# Side-chain replacements in a nanobody against ThiS

The target is the sulfur carrier protein ThiS from Verrucomicrobiae.

Target sequence: MKITINGEEREFAVEVDSVPLEELLRRHLELGDAPVLVEQNGKALLKKEFSNAQISEGDVLEIVRMVAGG

Starting nanobody, numbered sequentially along the chain: QVQLQESGGGLVQPGGSLRLSCAASGDFFSVYAVGWYRQAPGHQRELVAVKTTRHFIFYTESVKGRFTISRDNARKMVYLQMNSLKPEDTAVYYCNAVKYSLSDGGFTAEFYWGQGTQVTVSS

Predicted complex (target, then binder):
């Protein structure tokens, strides 16, 4: 699966052309529980939408890591 | 390395406006995202606004329609225009810059911060 993340093209070895956003973040980007903002194909995703979001071949993502308060 | 210095904070009446400035030095070209955070006494630091070099702009809900983030690459400046200020906006405001790296080890970030500028909204 080829997608663009923050202006850089990446290929991930997946069996299908679609993966859950939460799987991409945790397994493929190794972000764990880090707080992030995500825009998918020009649409800003709400936090509650993360669990239902699917990332597909050719998607353009912008991912911003936030700093949690201390 | 990127160094950031904020200015433009101060005391303002409710309904007033301020424009915060953030001067960057060093390798500003490689900064992917710029932002503003704020921290009031007794509260956690919270994100106010972020802007990437591409299309993504985010504002926390309490400031939407009142605050505008902008970036001037030629002058190495980040701005926060704050309109219709409320007492709840009183805080120290921090400029933030972020570099991202995407590698086989995952997605990593380097955060750079200014020292902060005080904004006080009081009648």
């Amino acid at each position: 699966m080829k997608i663009t993340i923050n202006g850089e093209e990446r290929e991930f070895a997946v069996e299908v052309d679609s993966v859950p956003l939460e799987e991409l973040l945790r397994r493929h980007l190794e972000l764990g529980d880090a707080p992030v903002l995500v825009e998918q194909n020009g649409k800003a995703l709400l936090k509650k939408e993360f669990s239902n979001a699917q990332i597909s071949e050719g998607d353009v993502l912008e991912i911003v890591r936030m700093v949690a308060g201390g | 390395q990127v160094q950031l210095q904020e200015s433009g904070g101060g005391l303002v009446q409710p309904g007033g406006s301020l424009r915060l400035s953030c001067a960057a030095s060093g390798d500003f070209f490689s900064v992917y995202a710029v932002g503003w955070y704020r921290q009031a006494p007794g509260h956690q630091r919270e994100l106010v606004a972020v802007k990437t070099t591409r299309h993504f702009i985010f504002y926390t809900e309490s400031v939407k329609g009142r605050f505008t983030i902008s970036r001037d690459n030629a002058r190495k400046m980040v701005y926060l225009q704050m309109n219709s200020l409320k007492p709840e906006d009183t805080a120290v405001y921090y400029c933030n810059a972020v570099k991202y790296s995407l590698s086989d080890g995952g997605f990593t970030a380097e955060f750079y911060w200014g020292q902060g500028t005080q904004v006080t909204v009081s009648s």

All structures and binding changes here were computed by a model, not measured.

## Phe56Arg and Phe107Gly

In the starting design, the first template, CDR2 residue Phe56 covered the target's Leu37, Val38, Glu39, Ala44, Glu62 and Val64. CDR3 residue Phe107 lay against the target's Ile5, Leu31 and Ile63. With arginine and glycine in their places, predicted affinity fell steeply. No reliable pose emerged, plausibly because two hydrophobic anchors disappeared together.

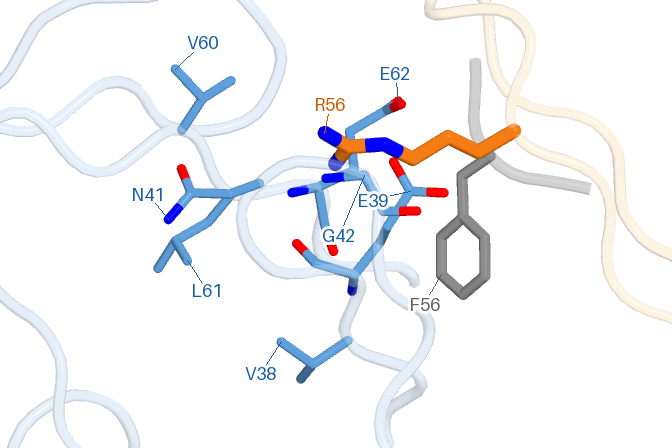
Phe56Arg overlaid on the template's pose near target Val38, Glu39 and Glu62, with the old side chain gray, the new orange and target residues blue. These views use one predicted model apiece and draw its polar contacts as dashes; the text follows the consensus of the predictions, so the two can differ.

## Val50Pro, Gly105Ala and Phe111Tyr

The binder's Val50 touched target Val64, Gly105 grazed target Glu30, and Phe111 spanned target Arg65, Met66 and Val67. The modelled interface deteriorated. Pro50 and Ala105 kept their predecessors' contacts, while Tyr111 hydrogen-bonded to the Arg65 backbone but packed only against Val67. Lost packing, here and elsewhere, may have outweighed the new bond.

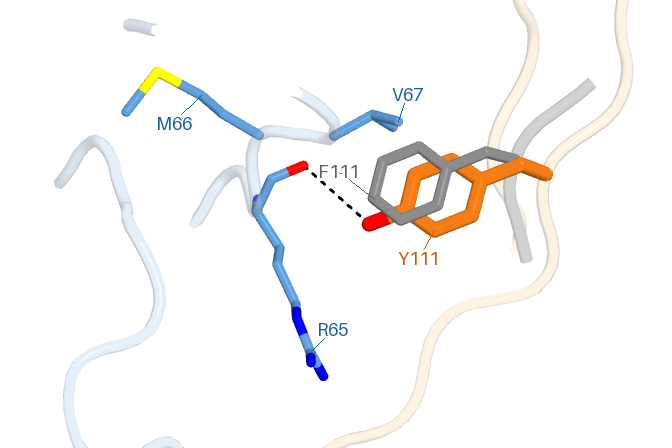
Phe111Tyr beside target Arg65, Met66 and Val67.

## Tyr32Arg, Tyr100Asn and Phe107Met

CDR1 residue Tyr32 touched target Asn6 and hydrogen-bonded to target Glu62. The binder's Tyr100 lay along target Val64 and Arg65, bonding to the latter's backbone, and Phe107 filled its hydrophobic patch. The combination was computed to be unfavorable. Arg32 formed a salt bridge with Glu62, but Asn100 hardly reached the target and Met107 missed target Ile5, suggesting that charge pairing could not repay the lost contacts.

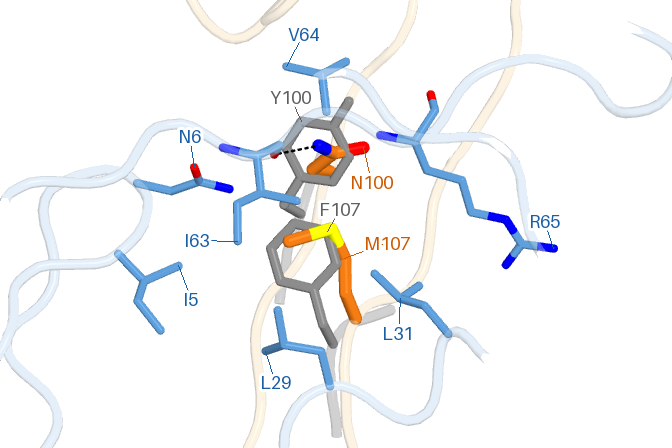
Phe107Met and Tyr100Asn near target Leu31, Ile63, Val64 and Arg65.

## Phe56Tyr, Tyr100Phe and Phe107Thr

This variant added a hydroxyl to the ring over target Leu37 and Val64, removed one beside target Arg65, and shortened the side chain against target Ile63. A large predicted loss followed, with no dependable pose. Threonine probably suited the hydrophobic patch poorly, though any of the three could have contributed.

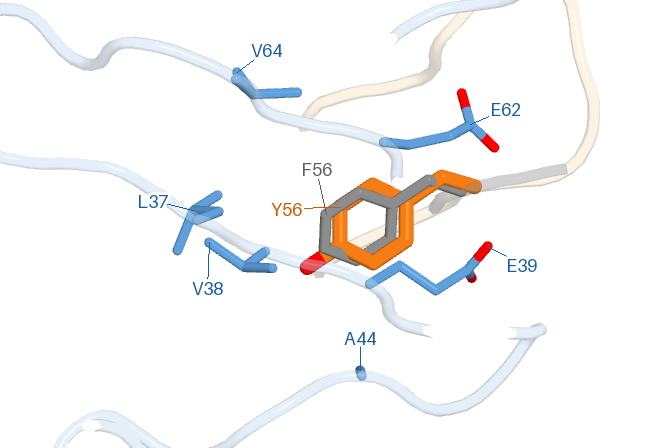
Phe56Tyr overlaid on the template's pose near target Leu37, Glu39 and Val64.

## Val50Tyr and Ser103Trp

The binder's Val50 rested on target Val64, and the backbone of its Ser103 bonded to target Arg10. With aromatic rings at both positions, predicted affinity dropped sharply. Both interactions survived, so the contacts did not explain the result; the added bulk may have been hard to accommodate.

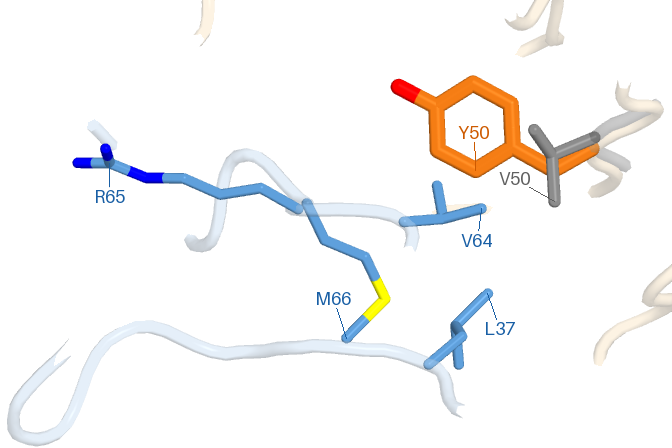
Val50Tyr near target Leu37, Val64 and Met66.

## Gly105Ser, Phe107Val and Ala109Pro

Within CDR3, Gly105 brushed target Glu30, Ala109 touched target Arg65, and Phe107 supplemented its packing with a backbone hydrogen bond to target Leu29. These replacements were computed to be highly unfavorable, leaving the pose uncertain. Valine may have been too short, and proline may have distorted the loop.

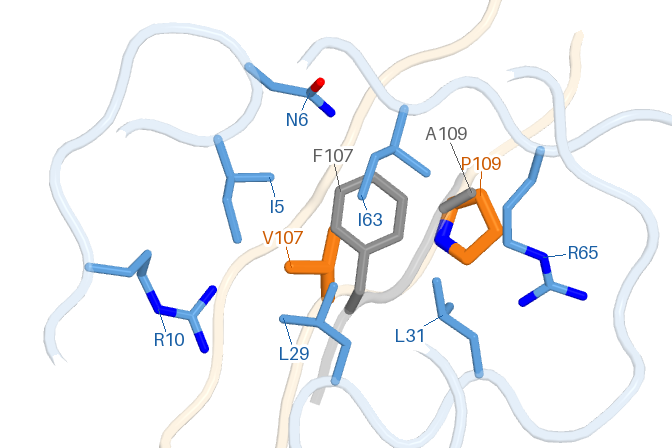
Phe107Val and Ala109Pro near target Leu29, Leu31, Ile63 and Arg65.

## Tyr32Asn, Phe56Trp and Phe111Leu

Three binder rings changed: Tyr32 at target Asn6 and Glu62, Phe56 over target Leu37 and Val64, and Phe111 along target Arg65 to Val67. The modelled interface deteriorated severely, and the nanobody could not be placed reliably. Tryptophan might have crowded its site while the smaller residues left gaps.

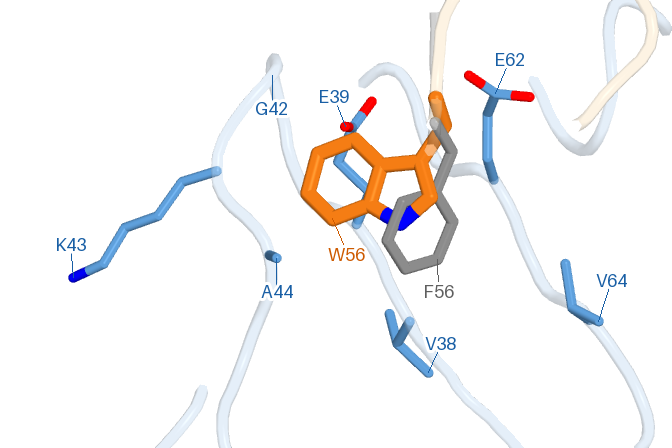
Phe56Trp overlaid on the template's pose near target Glu39, Ala44, Glu62 and Val64.

## Thr52Tyr, Phe107Glu and Ala109Gln

The binder's Thr52 hydrogen-bonded to target Glu62, while Phe107 and Ala109 met target Ile63 and Arg65, respectively. The predicted loss was large, and no credible complex resulted. A carboxylate among hydrophobic side chains is costly to desolvate, making Glu107 a likely contributor.

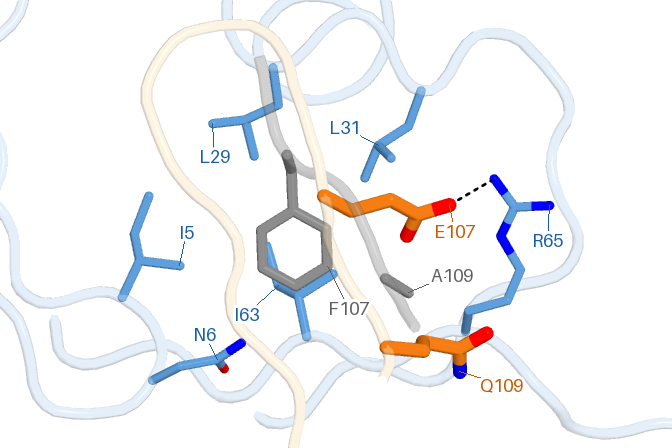
Phe107Glu and Ala109Gln near target Ile5, Leu31, Ile63 and Arg65.

## His55Glu, Phe56Met and Ser103Asp

The binder's His55 and Phe56 both bonded through their backbones to target Glu62, as Ser103 did to target Arg10. Predicted affinity fell. Asp103 kept its bond and Met56 retained much of the packing, but both backbone bonds to Glu62 vanished. Glu55 lost steady contact, perhaps repelled by this acidic surface.

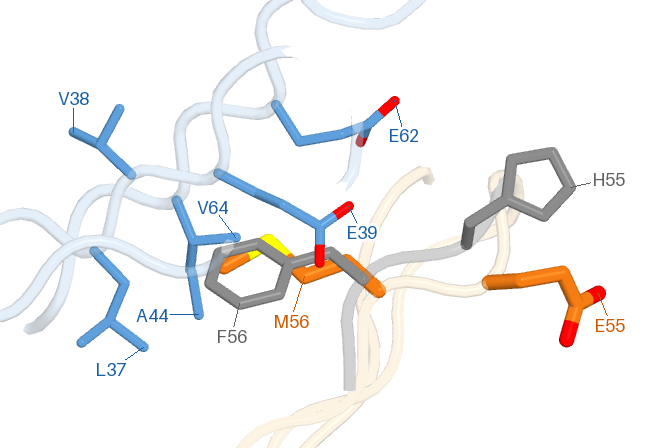
Phe56Met and His55Glu near target Leu37, Glu39, Glu62 and Val64.

## Phe56Leu

Leucine alone replaced the ring that stretched from target Leu37 and Val64 to Val38, Glu39 and Ala44. Predicted affinity rose, and this variant became the template. Leu56 kept the packing against target Leu37, Glu62 and Val64, along with the backbone bond to Glu62. Since it touched less of the target, the benefit presumably came from an easier fit.

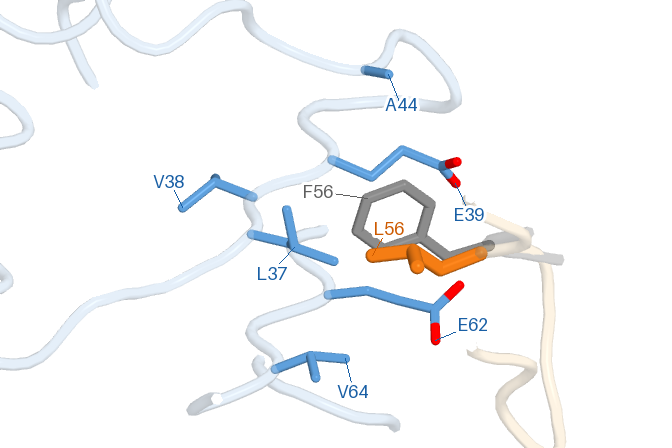
Phe56Leu among target Leu37, Glu39, Glu62 and Val64.

## Leu102Phe

CDR3 residue Leu102 sat against target Ile5 and Arg10. Phenylalanine left predicted affinity essentially unchanged, and the template kept leucine. The ring preserved both contacts and reached target Glu8, so the site apparently had room for a larger side chain without rewarding it.

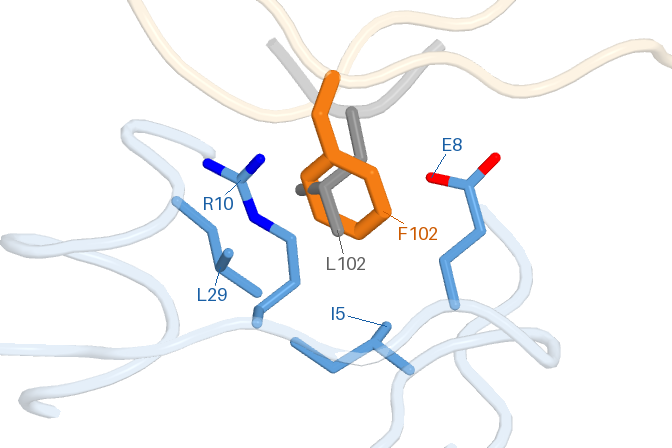
Leu102Phe beside target Ile5, Glu8 and Arg10.

## Tyr32Pro

The binder's Tyr32 packed against target Asn6 and hydrogen-bonded to target Glu62. This single replacement produced a large predicted loss. Pro32 made no lasting contact, and the binder's His55 and Leu56 lost their backbone bonds to Glu62, although its Arg54 gained a salt bridge there. Tyrosine seemingly helped organize the whole network around that glutamate.

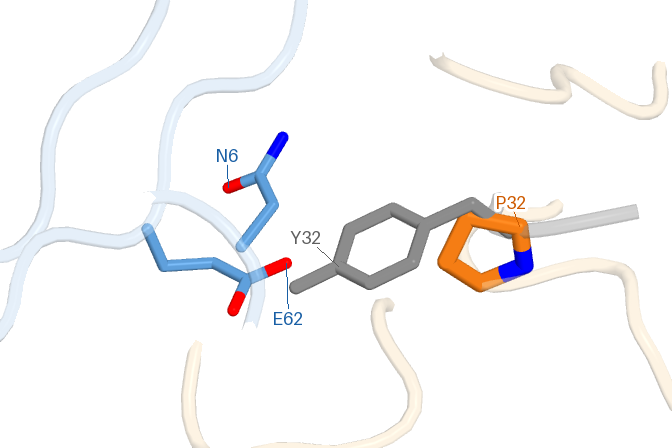
Tyr32Pro near target Asn6 and Glu62.

## Leu56Phe, Leu102Phe and Phe111His

The binder's Leu56 contacted target Leu37, Glu62 and Val64; Leu102 met target Ile5 and Arg10; and Phe111 covered target Arg65 to Val67. The modelled interface deteriorated. Both new phenylalanines spread over more of the target, whereas His111, like Tyr111 earlier, traded packing for a bond to the Arg65 backbone. That trade and the removal of the favorable Leu56 probably shared the cost.

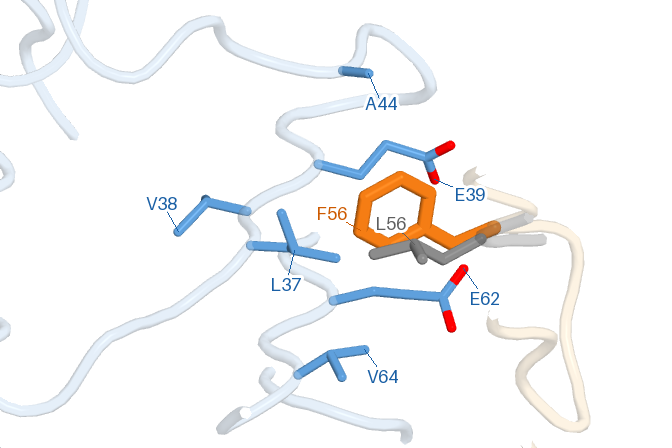
Leu56Phe near target Leu37, Val38, Ala44 and Val64.

## Arg54Gly and Phe58His

In CDR2, Arg54 leaned on target Gly7 and Phe58 on target Leu37. The pair gave a predicted gain and was carried into the template. Gly54 only brushed target Glu62, His58 maintained the Leu37 contact, and the binder's Phe107 added packing against target Ile5. Glycine may have relaxed the loop, but neither replacement was tested alone.

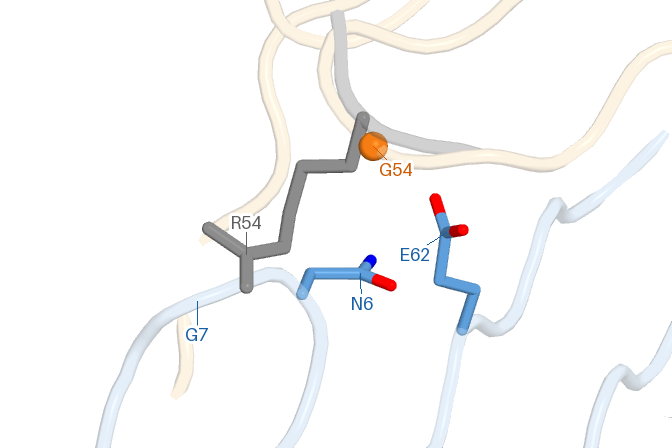
Arg54Gly near target Asn6, Gly7 and Glu62.

## His55Arg, Leu56Phe and Leu102Ile

The binder's His55 and Leu56 made backbone bonds to target Glu62, and Leu102 packed against target Ile5 and Arg10. This set was computed to be unfavorable. Ile102 reached target Leu29 and took over Ser103's backbone bond to Arg10, but Arg55 had no stable partner. Both backbone bonds to Glu62 disappeared, a plausible source of the loss.

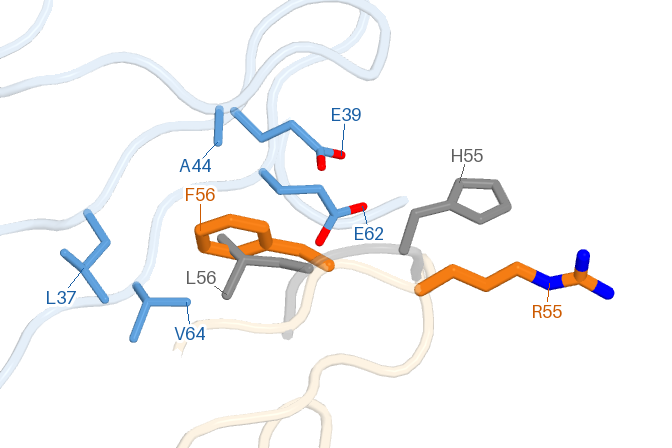
Leu56Phe and His55Arg near target Leu37, Glu39 and Glu62.

## Tyr32Phe, Tyr100Arg and Ser103Gly

The binder's Tyr32, Tyr100 and Ser103 hydrogen-bonded to target Glu62, Arg65 and Arg10, respectively. Predicted affinity plunged, and no trustworthy pose remained. Phe32 lacked the hydroxyl for bonding to Glu62, and Arg100 put positive charge near Arg65; either could have mattered.

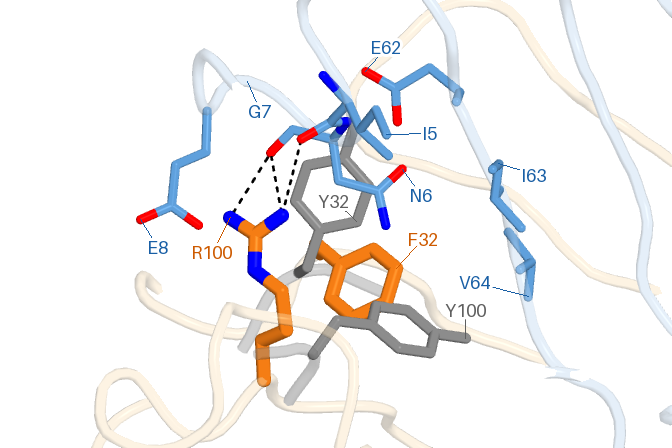
Tyr100Arg and Tyr32Phe near target Asn6, Glu62 and Val64.

## Gly54Arg, Leu56Phe and Leu102Phe

The binder's Gly54 skimmed target Glu62, Leu56 packed and bonded at the same glutamate, and Leu102 met target Ile5 and Arg10. Enlarging all three brought a large predicted loss. Arg54 packed against Glu62 and Phe102 reached target Glu8, but the backbone bonds from binder positions 56 and 103 were lost. Restoring two bulky CDR2 residues may have undone the earlier gains.

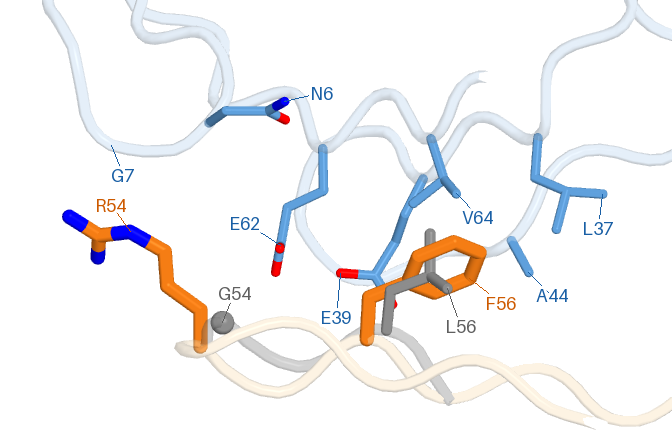
Leu56Phe and Gly54Arg near target Leu37, Glu62 and Val64.

## Leu102Phe, Asp104Gly and Phe107Leu

In CDR3, Leu102 touched target Ile5 and Arg10, Asp104 grazed target Arg10 and Glu30, and Phe107 contacted target Ile5, Leu29, Leu31 and Ile63. The modelled interface improved, making this variant the template. Leu107 retained Leu31, Ile63 and the backbone bond to Leu29, while Phe102 added target Glu8; Ser103's bond to Arg10 was lost. Because Leu102Phe had been neutral alone, the gain probably involved the other replacements, perhaps through a better-fitting loop.

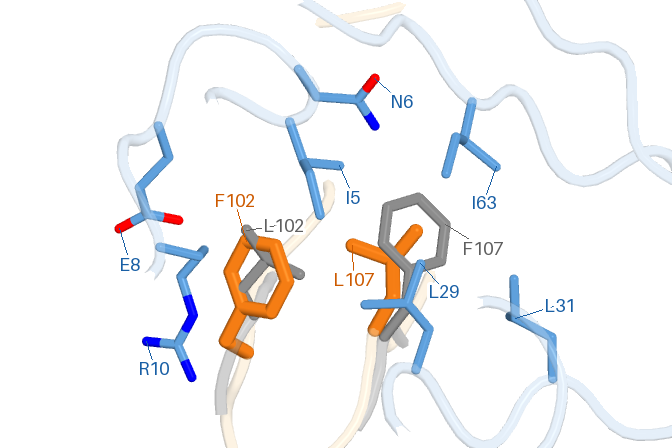
Phe107Leu and Leu102Phe near target Ile5, Arg10, Leu31 and Ile63.

## Val98Thr, Gly105Asn and Thr108Arg

The binder's Val98 and Thr108 had no steady target partners, and Gly105 only skirted target His28 and Glu30. Predicted affinity rose, and all three replacements were kept. Asn105 packed against target Phe12, Arg108 lightly touched Glu30, and the binder's Gly104 formed a backbone bond to target Arg10; Thr98 stayed out of contact. The new interactions offered a plausible explanation, though no single replacement could be credited.

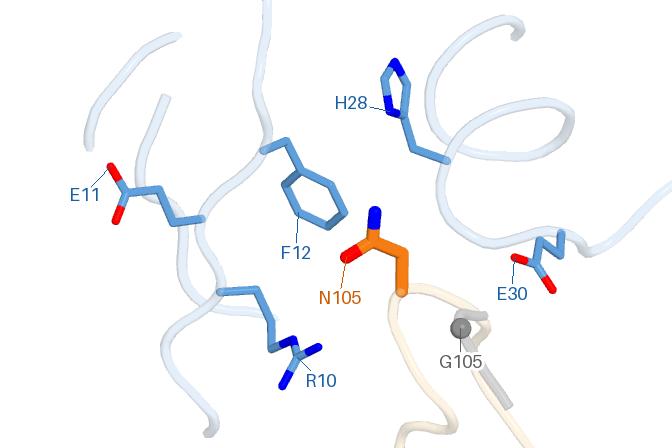
Gly105Asn near target Arg10, Phe12, His28 and Glu30.

## The resulting nanobody

This last variant was the best overall, with a confidently modelled interface and predicted affinity far above that of the starting design.

Final sequence: QVQLQESGGGLVQPGGSLRLSCAASGDFFSVYAVGWYRQAPGHQRELVAVKTTGHLIHYTESVKGRFTISRDNARKMVYLQMNSLKPEDTAVYYCNATKYSFSGNGLRAEFYWGQGTQVTVSS

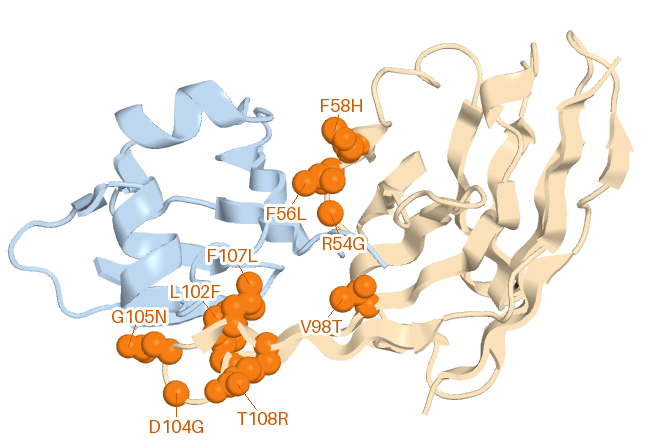
The final complex, with the target pale blue, the binder pale orange and side chains differing from the start as orange spheres.

## What the predictions favor against ThiS

The predictions favored a hydrogen-bond network around target Glu62, supplied by the binder's Tyr32, Thr52 and the backbones of His55 and Leu56. Variants that gained a salt bridge there while shedding these bonds were computed to be unfavorable.

Two hydrophobic patches suited leucine: binder position 56 over target Leu37 and Val64, and position 107 against target Leu31 and Ile63. Only at 56 was that preference isolated. Nearby, Gly54 and His58 were favorable together. Position 102 accepted leucine or phenylalanine against target Ile5 and Arg10, and a loop carrying Gly104 and Asn105 engaged target Arg10 and Phe12.

Along target Arg65 to Val67, the favored designs retained Tyr100, a small Ala109 and a nonpolar Phe111. The binder's framework residues Tyr37, Gln44, Leu47 and Trp113 also contacted the target's tail but were never varied.

The clearest replacement to avoid was proline at binder position 32. Larger rings or arginine at 56, short or charged residues at 107, polar rings at 111, and the pairing of Tyr50 with Trp103 also accompanied predicted losses, although always in variants with more than one replacement.